# Designing a minibinder against YhbY

The site to be covered on the RNA-binding protein YhbY mixes many acidic side chains with a few basic ones, small hydrophobic patches and glycine-containing loops. A binder has to cover the nonpolar surface while offering partners to the charges and backbone groups that it takes out of water.

Target sequence: MLNGKKRSYLKSLANGIKSTNQIGKDGISKEFLDQLDDQLRAREIVKVTILDNCGIDAKEAANHVCEAIRAEFVQAIGNKFTIYKRNNEKPVIVFPGHEQAKAKDKRTPVSKRLSKKEVNELIAKSKKRPSKKK

Starting minibinder, 71 residues: QSRAAIAKNLLRFYFGHFQYMLSKGKKREAAIRELRRNFSRRINSPKYKEIFSPEERRRLLKELEEEAKKS

Modelled complex:
């Protein structure tokens, strides 16, 4: 569950990532939801764009998606929304003030403790381009 | 955005969620009950009451259910 400090940190990360997913006239298919859930497992945070032809606002679409794949809402700005899903087995995002909790996972080498900037780069580098509306 | 486009996109969103529930192993009858509950709540909210008449809202729900039962 996200508290206000965690949500605020995730919003700052979201501002630095590009949308990797689009909801268009094909709507929200099971393939889209499966792919989105897989991305959340890998990155814990994803940004989705809602194309203008959908007729559904970003917050309502985000709530629908979060219910379907059990993700948590982060923010909706304009035609984009961001969601978060913790991966308890392989956490990626380290919240400020909780860095020791990630460090107790000693399988991660010391050189892999990531700053906010490095997390943003990992999220951006591992994004996949979904099908674009043409 | 036309009312027809809004209705089409709502039905697509909810049908996609329905198919997702089935793919995760939810039983069809339970998925249809959840779908009906969620769609009814959304389509009868104040936002959509301003867009759709009572008859249109009932028709959209029936259309969604019929599509779910066919698939």
């Amino acid at each position: 569950m996200l508290n206000g400090k965690k949500r605020s940190y995730l919003k700052s990360l979201a501002n630095g990532i590009k949308s990797t997913n689009q909801i268009g006239k094909d709507g929200i298919s099971k393939e889209f939801l499966d792919q989105l859930d897989d991305q959340l497992r890998a990155r814990e945070i994803v940004k989705v764009t809602i194309l203008d032809n959908c007729g559904i606002d970003a917050k309502e679409a985000a709530n629908h998606v979060c219910e379907a794949i059990r993700a948590e809402f982060v923010q909706a700005i304009g035609n984009k929304f961001t969601i978060y899903k913790r991966n308890n087995e392989k956490p990626v995002i380290v919240f400020p003030g909780h860095e020791q909790a990630k460090a107790k996972d000693k399988r991660t080498p010391v050189s892999k403790r990531l700053s906010k900037k490095e997390v943003n780069e990992l999220i951006a580098k591992s994004k996949k381009r979904p099908s674009k509306k043409k | 955005q036309s009312r027809a486009a809004i209705a089409k996109n709502l039905l697509r969103f909810y049908f996609g969620h329905f198919q997702y529930m089935l793919s995760k192993g939810k039983k069809r009858e339970a998925a249809i009950r959840e779908l009906r509950r969620n769609f009814s709540r959304r389509i009868n909210s104040p936002k959509y009451k301003e867009i759709f008449s009572p008859e249109e809202r009932r028709r959209l729900l029936k259309e969604l259910e019929e599509e779910a039962k066919k698939s």

All structures and outcomes here are computed rather than measured, with each verdict on binding drawn from a predicted interface. Each candidate is made from the best design so far, called the parent, and compared with it. The first parent is the starting design, which the model cannot place on the target with confidence.

1. R42K exchanges one positive side chain for another in binder helix 2, where Arg42 has no reliable contacts to describe. The candidate scores about level with the parent and is not kept. Its placement is also uncertain, so there is no structural explanation to offer.

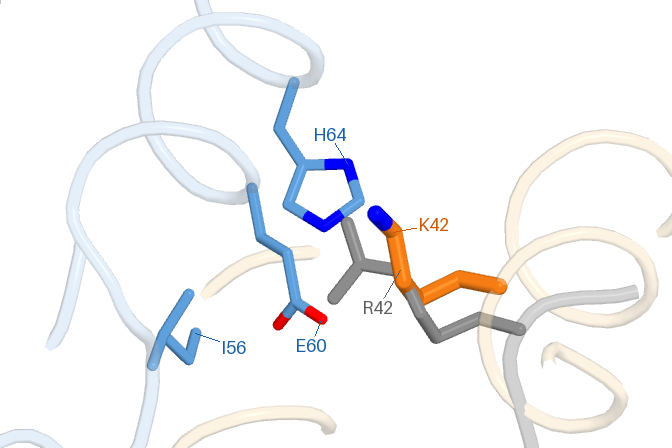
R42K is shown with the old side chain in gray, the new one in orange, and target Ile56, Glu60 and His64 in blue. Each close-up shows one of several predicted models, with close polar atoms joined by dashes; some don't hold up in repeat predictions, and the text doesn't count them.

2. Y20F+E34Y removes a hydroxyl in binder helix 1 and replaces an acid with an aromatic ring in helix 2. Neither original residue has dependable contacts. Predicted affinity is essentially unchanged, and the parent stays. Phe20 lies against target Leu33, Asp34, Ala68 and Ile69, while Tyr34 grazes target Glu67, but these contacts bring no evident net benefit.

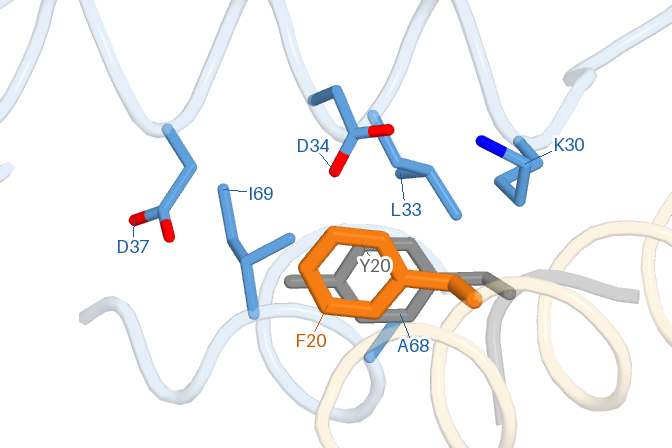
Y20F is shown with target Lys30, Leu33, Asp34, Asp37, Ala68 and Ile69.

3. I6V+R12K makes conservative changes in binder helix 1, at positions whose partners are unknown in the parent. By the model, the candidate is no more or less likely to bind, and it is set aside. Shortening the hydrophobic residue and exchanging the basic one leave the binding geometry unresolved.

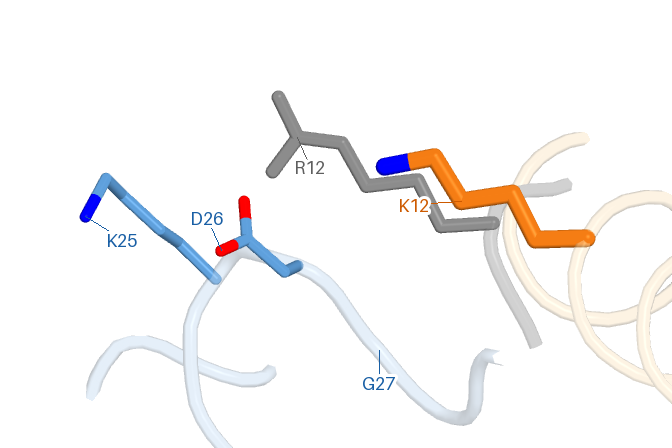
R12K is shown beside target Lys25, Asp26 and Gly27.

4. Q1G strips the side chain from the binder's first residue, which has no established partner. The modelled interface neither improves nor deteriorates, so Gln1 stays. Glycine should make the terminus more flexible, but the binder still has no settled position on the target.

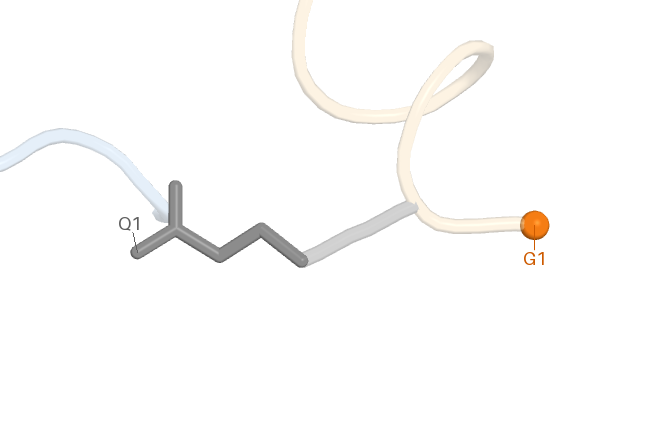
Q1G is shown with the old binder laid onto the new pose and no target residue near enough to draw.

5. F13M replaces a rigid ring in binder helix 1 with a flexible thioether chain. The contacts of Phe13 cannot be assigned in the parent. Predicted affinity increases greatly, and this candidate becomes the parent. Met13 rests against target Ile28 and His64, and its backbone hydrogen-bonds to His64. Methionine probably adapts to a space that suits the phenyl ring poorly, letting the helix settle onto the target.

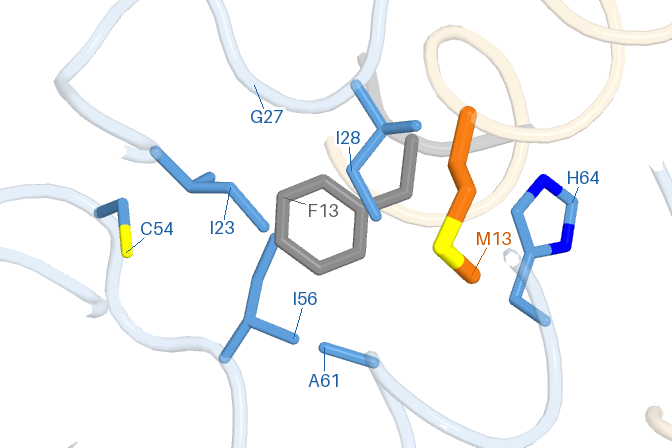
F13M is shown among target residues including Ile23, Ile28, Ile56 and His64.

6. H17N puts a small amide in place of the helix 1 imidazole that contacts target Ala68. The modelled interface deteriorates sharply, and His17 is retained. Asn17 still touches Ala68 and both contacts and hydrogen-bonds to target His64, but binder Asn38 loses its hydrogen bond to target Glu67. A short polar side chain may cover this patch poorly and shift nearby contacts, at a cost the new bond does not repay.

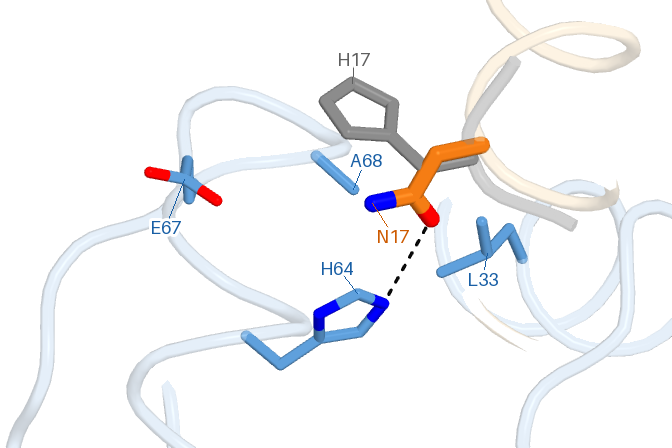
H17N is shown with target Leu33, His64, Glu67 and Ala68.

7. Q19N shortens a helix 1 amide that leans on target Lys30. The candidate scores much the same as the parent and is not carried forward. Asn19 reaches the same lysine, suggesting that this contact does not depend on exact side-chain length.

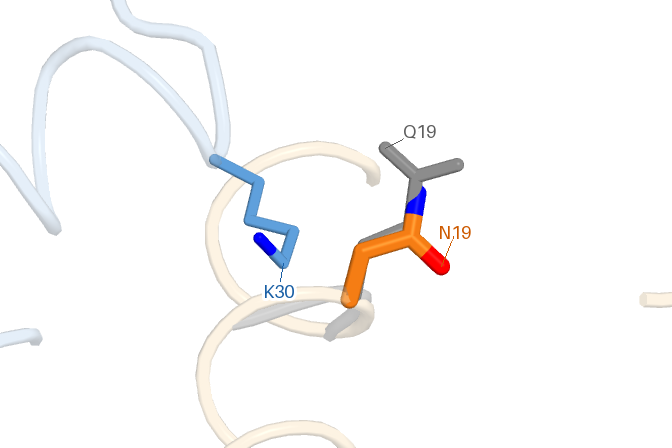
Q19N is shown next to target Lys30.

8. L10F+Y48F enlarges binder Leu10 in helix 1, which has no consistent target contact, and removes the hydroxyl from Tyr48 in helix 3, which touches and hydrogen-bonds to target Glu60. The candidate is far less likely to bind, by the model, and is dropped. Neither phenylalanine holds a target contact, and binder Asn38 no longer rests on target Glu67. Losing the bond to Glu60 and crowding position 10 are both plausible causes, and this pair cannot separate them.

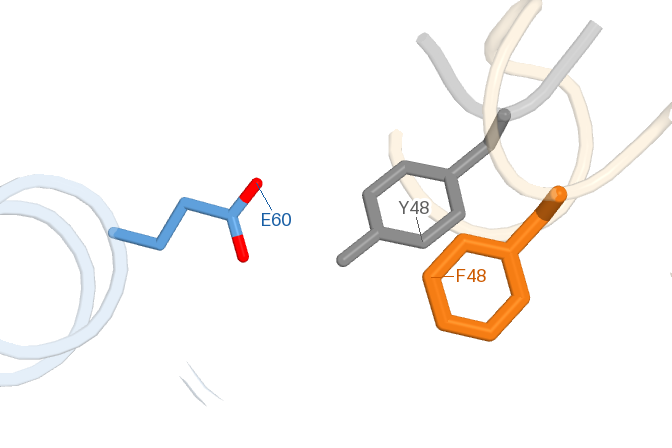
Y48F is shown next to target Glu60.

9. R12Y substitutes an aromatic residue for the helix 1 arginine that hydrogen-bonds to the backbone of target Lys25. Predicted affinity decreases, so Arg12 stays. Tyr12 only brushes target Asp26 and Ser29. A long, flexible, positive donor probably suits this loop's backbone and nearby acid better than a stiff neutral ring does.

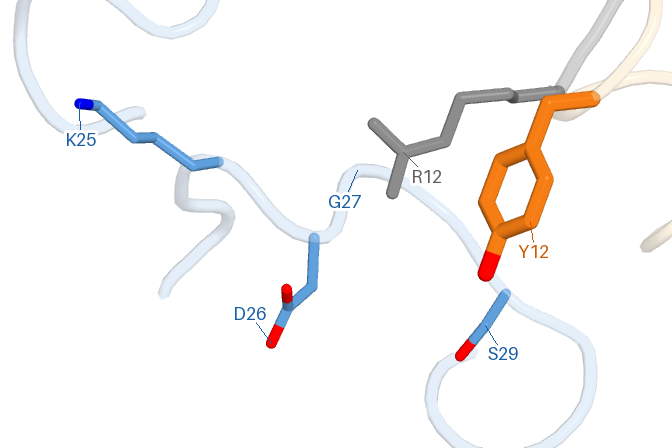
R12Y is shown with target Lys25, Asp26, Gly27 and Ser29.

10. Q1P+H17Y changes the binder's terminal glutamine, in slight contact with target Gly55, and the histidine that lies on target Ala68. The modelled interface holds about steady, and the pair is not adopted. Pro1 finds no lasting partner, while Tyr17 covers target His64 and Ala68. Binder Asn38 loses its packing against target Glu67, which may offset any benefit of the larger ring.

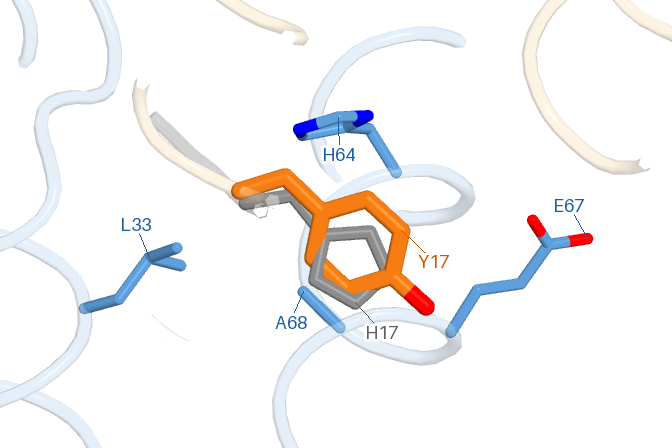
H17Y is shown with target Leu33, His64, Glu67 and Ala68.

11. S23N enlarges a helix 1 serine that lightly touches target Lys30 and Asp34. The candidate scores below the parent and is discarded. Asn23 sits against Lys30, but the hydrogen bond from binder Asn38 to target Glu67 disappears. The extra bulk may nudge the binder enough to disturb contacts elsewhere.

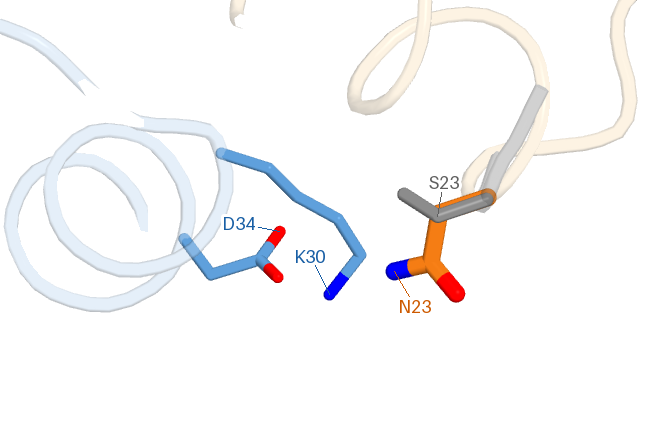
S23N is shown beside target Lys30 and Asp34.

12. Q1P, now alone, replaces the terminal glutamine that skims target Gly55. The modelled interface improves, giving a new parent that carries Q1P+F13M. Pro1 lies against target Cys54. Binder Asn9 also gains contact with Cys54, along with hydrogen bonds to the side chain and backbone of target Asn53. The rigid proline may help seat the start of helix 1 against this loop, a benefit that H17Y apparently masks in candidate 10.

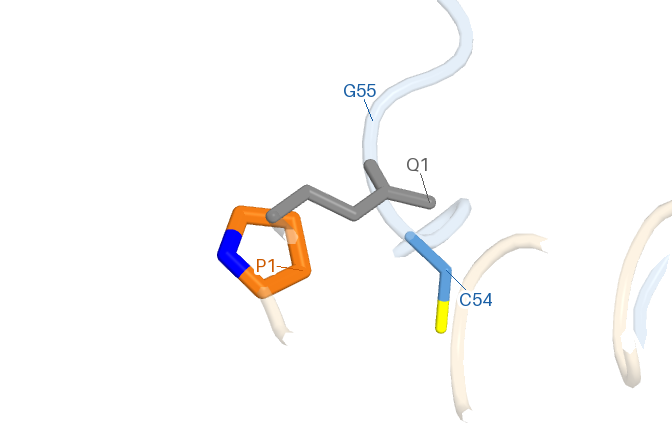
Q1P is shown beside target Cys54 and Gly55.

13. H17K places a long, positive side chain where binder His17 meets target Ala68. Predicted affinity stays about the same, and the parent is retained. Lys17 runs along target His64 and Ala68 and forms a salt bridge with Glu67. Like histidine and tyrosine, lysine may supply packing surface that asparagine lacks, although its added ion pair brings no clear gain.

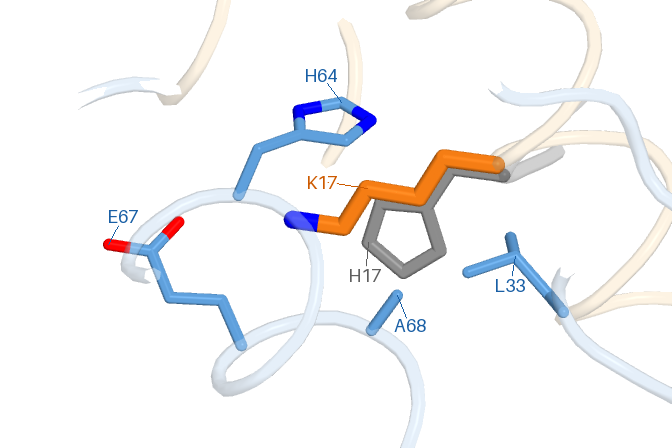
H17K is shown with target Leu33, His64, Glu67 and Ala68.

14. I6V+Q19E trims binder Ile6, which just reaches target Cys54, and puts an acid in place of Gln19, which contacts target Lys30. The candidate scores on a par with the parent and is not kept. Both new residues preserve the old contacts. Glu19 makes no salt bridge with Lys30, so bringing opposite charges close does not guarantee that they pair.

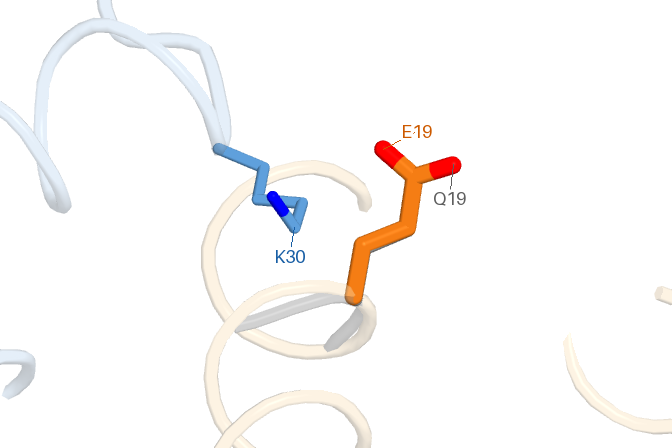
Q19E is shown next to target Lys30.

15. Y48R exchanges the helix 3 tyrosine, which touches and hydrogen-bonds to target Glu60, for arginine. By the model, binding is about as likely as before, and the parent stands. Arg48 forms a salt bridge with Glu60 and a hydrogen bond to the backbone of target Gly55. Binder Lys47 trades its own bond to Gly55 for a salt bridge with target Asp57, and binder Asn9 gains a bond to the backbone of target Cys54. Binder Arg42, however, loses its salt bridge with Glu60, so gains and losses seem to cancel.

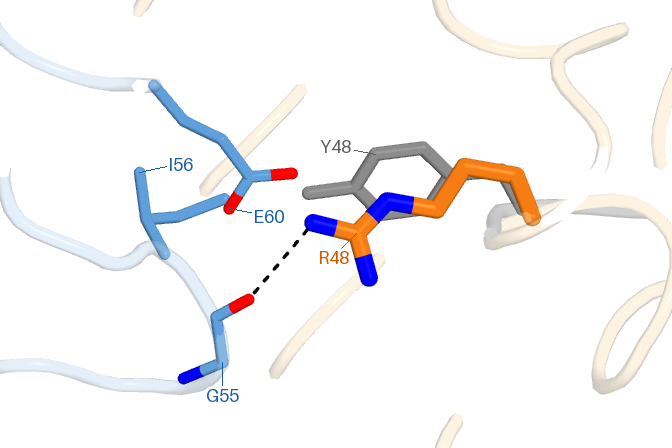
Y48R is shown with target Gly55, Ile56 and Glu60.

16. G16M adds a long side chain at a helix 1 glycine that lies just within reach of target Ile28, Ser29, Lys30 and Leu33. Predicted affinity decreases steeply, and Gly16 is kept. The model can no longer place the binder reliably. The helix probably passes too close to the target here to leave room for methionine.

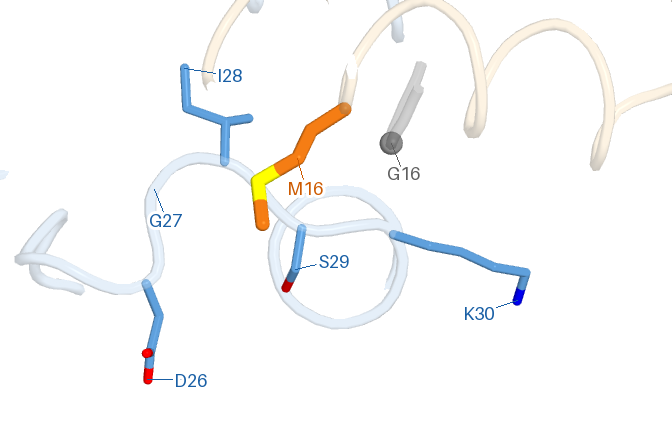
G16M is shown with target Asp26, Gly27, Ile28, Ser29 and Lys30.

17. N9R+Y48R replaces binder Asn9, which bonds to target Asn53 and touches Cys54, and binder Tyr48, the partner of target Glu60. The candidate scores above the parent and takes its place. Arg9 forms a salt bridge with target Asp52, hydrogen-bonds to the backbones of Gly24 and Asp52, and lies along Gly27, Cys54 and Ile56. Binder Arg48 and Lys47 rearrange as in candidate 15, while Arg12 loses its bond to target Lys25. Because Y48R alone is neutral on the same parent, the gain probably comes from Arg9 spanning the two target loops, though it may need Arg48 alongside it.

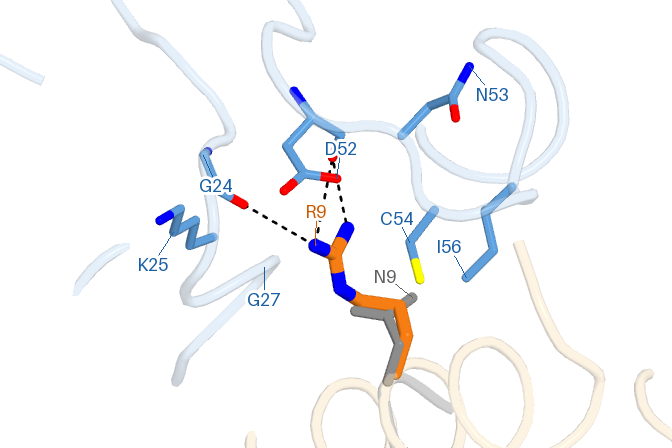
N9R is shown among target residues including Gly24, Gly27, Asp52, Cys54 and Ile56.

18. Y14R puts arginine in place of the helix 1 tyrosine that rests on target His64. The candidate is less likely to bind, by the model, and is not adopted. Arg14 keeps that contact, hydrogen-bonds to His64 and forms a salt bridge with target Glu67, while binder Arg12 gains one with target Asp26. These added contacts do not explain the decline, although the ring may simply pack better.

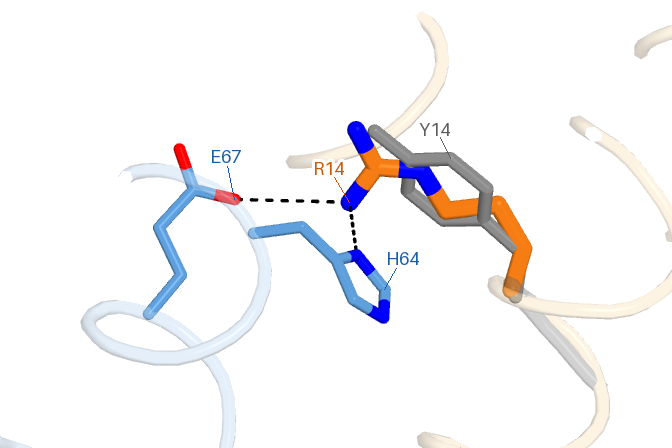
Y14R is shown beside target His64 and Glu67.

The best design overall is candidate 17, which carries Q1P+N9R+F13M+Y48R. It scores far above the starting design, and its interface is predicted with confidence.

Final sequence: PSRAAIAKRLLRMYFGHFQYMLSKGKKREAAIRELRRNFSRRINSPKRKEIFSPEERRRLLKELEEEAKKS

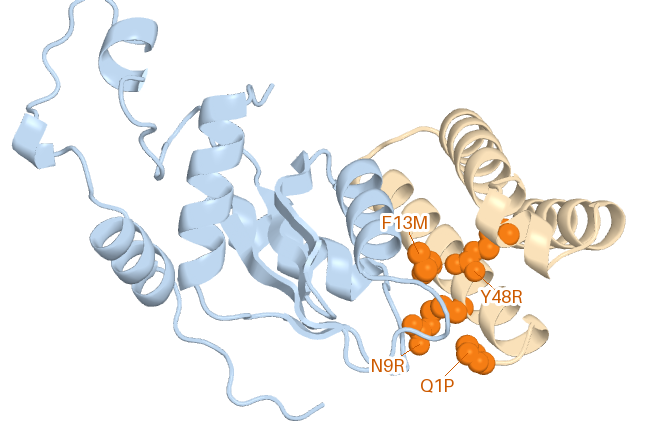
The whole final complex is shown with the target in pale blue, the binder in pale orange and the side chains that differ from the start as orange spheres.

Against this site, the predictions favor an interface carried by binder helix 1. At its centre they prefer flexible methionine to phenylalanine at position 13, against target Ile28, Ile56 and His64, with glycine at 16 allowing a close approach. They also favor tyrosine at 14 against target His64, and a ring or long chain at 17 over target Ala68. Binder Tyr20 covers target Leu33, Ala68 and Ile69 and hydrogen-bonds to Asp37. Near the target loops, the preferred residues are proline at position 1 and arginine at 9, which combines packing, backbone bonds and charge pairing.

Around this core, the modelled interface matches charges. Binder Lys47 and Arg48 face the acidic patch of target Asp57 and Glu60, and binder Glu34 pairs with target Arg70, although binder Lys26 brings a like charge close to that arginine. Position 48 accepts tyrosine or arginine, both hydrogen-bond donors, and position 19 tolerates the polar alternatives tried.

The predictions disfavor bulk at binder position 16, asparagine at 17 or 23, tyrosine at 12, arginine at 14, and phenylalanines at 10 and 48 together. Extra salt bridges do not reliably increase predicted affinity, and they appear most useful when the side chain making them also fits the surface beneath it.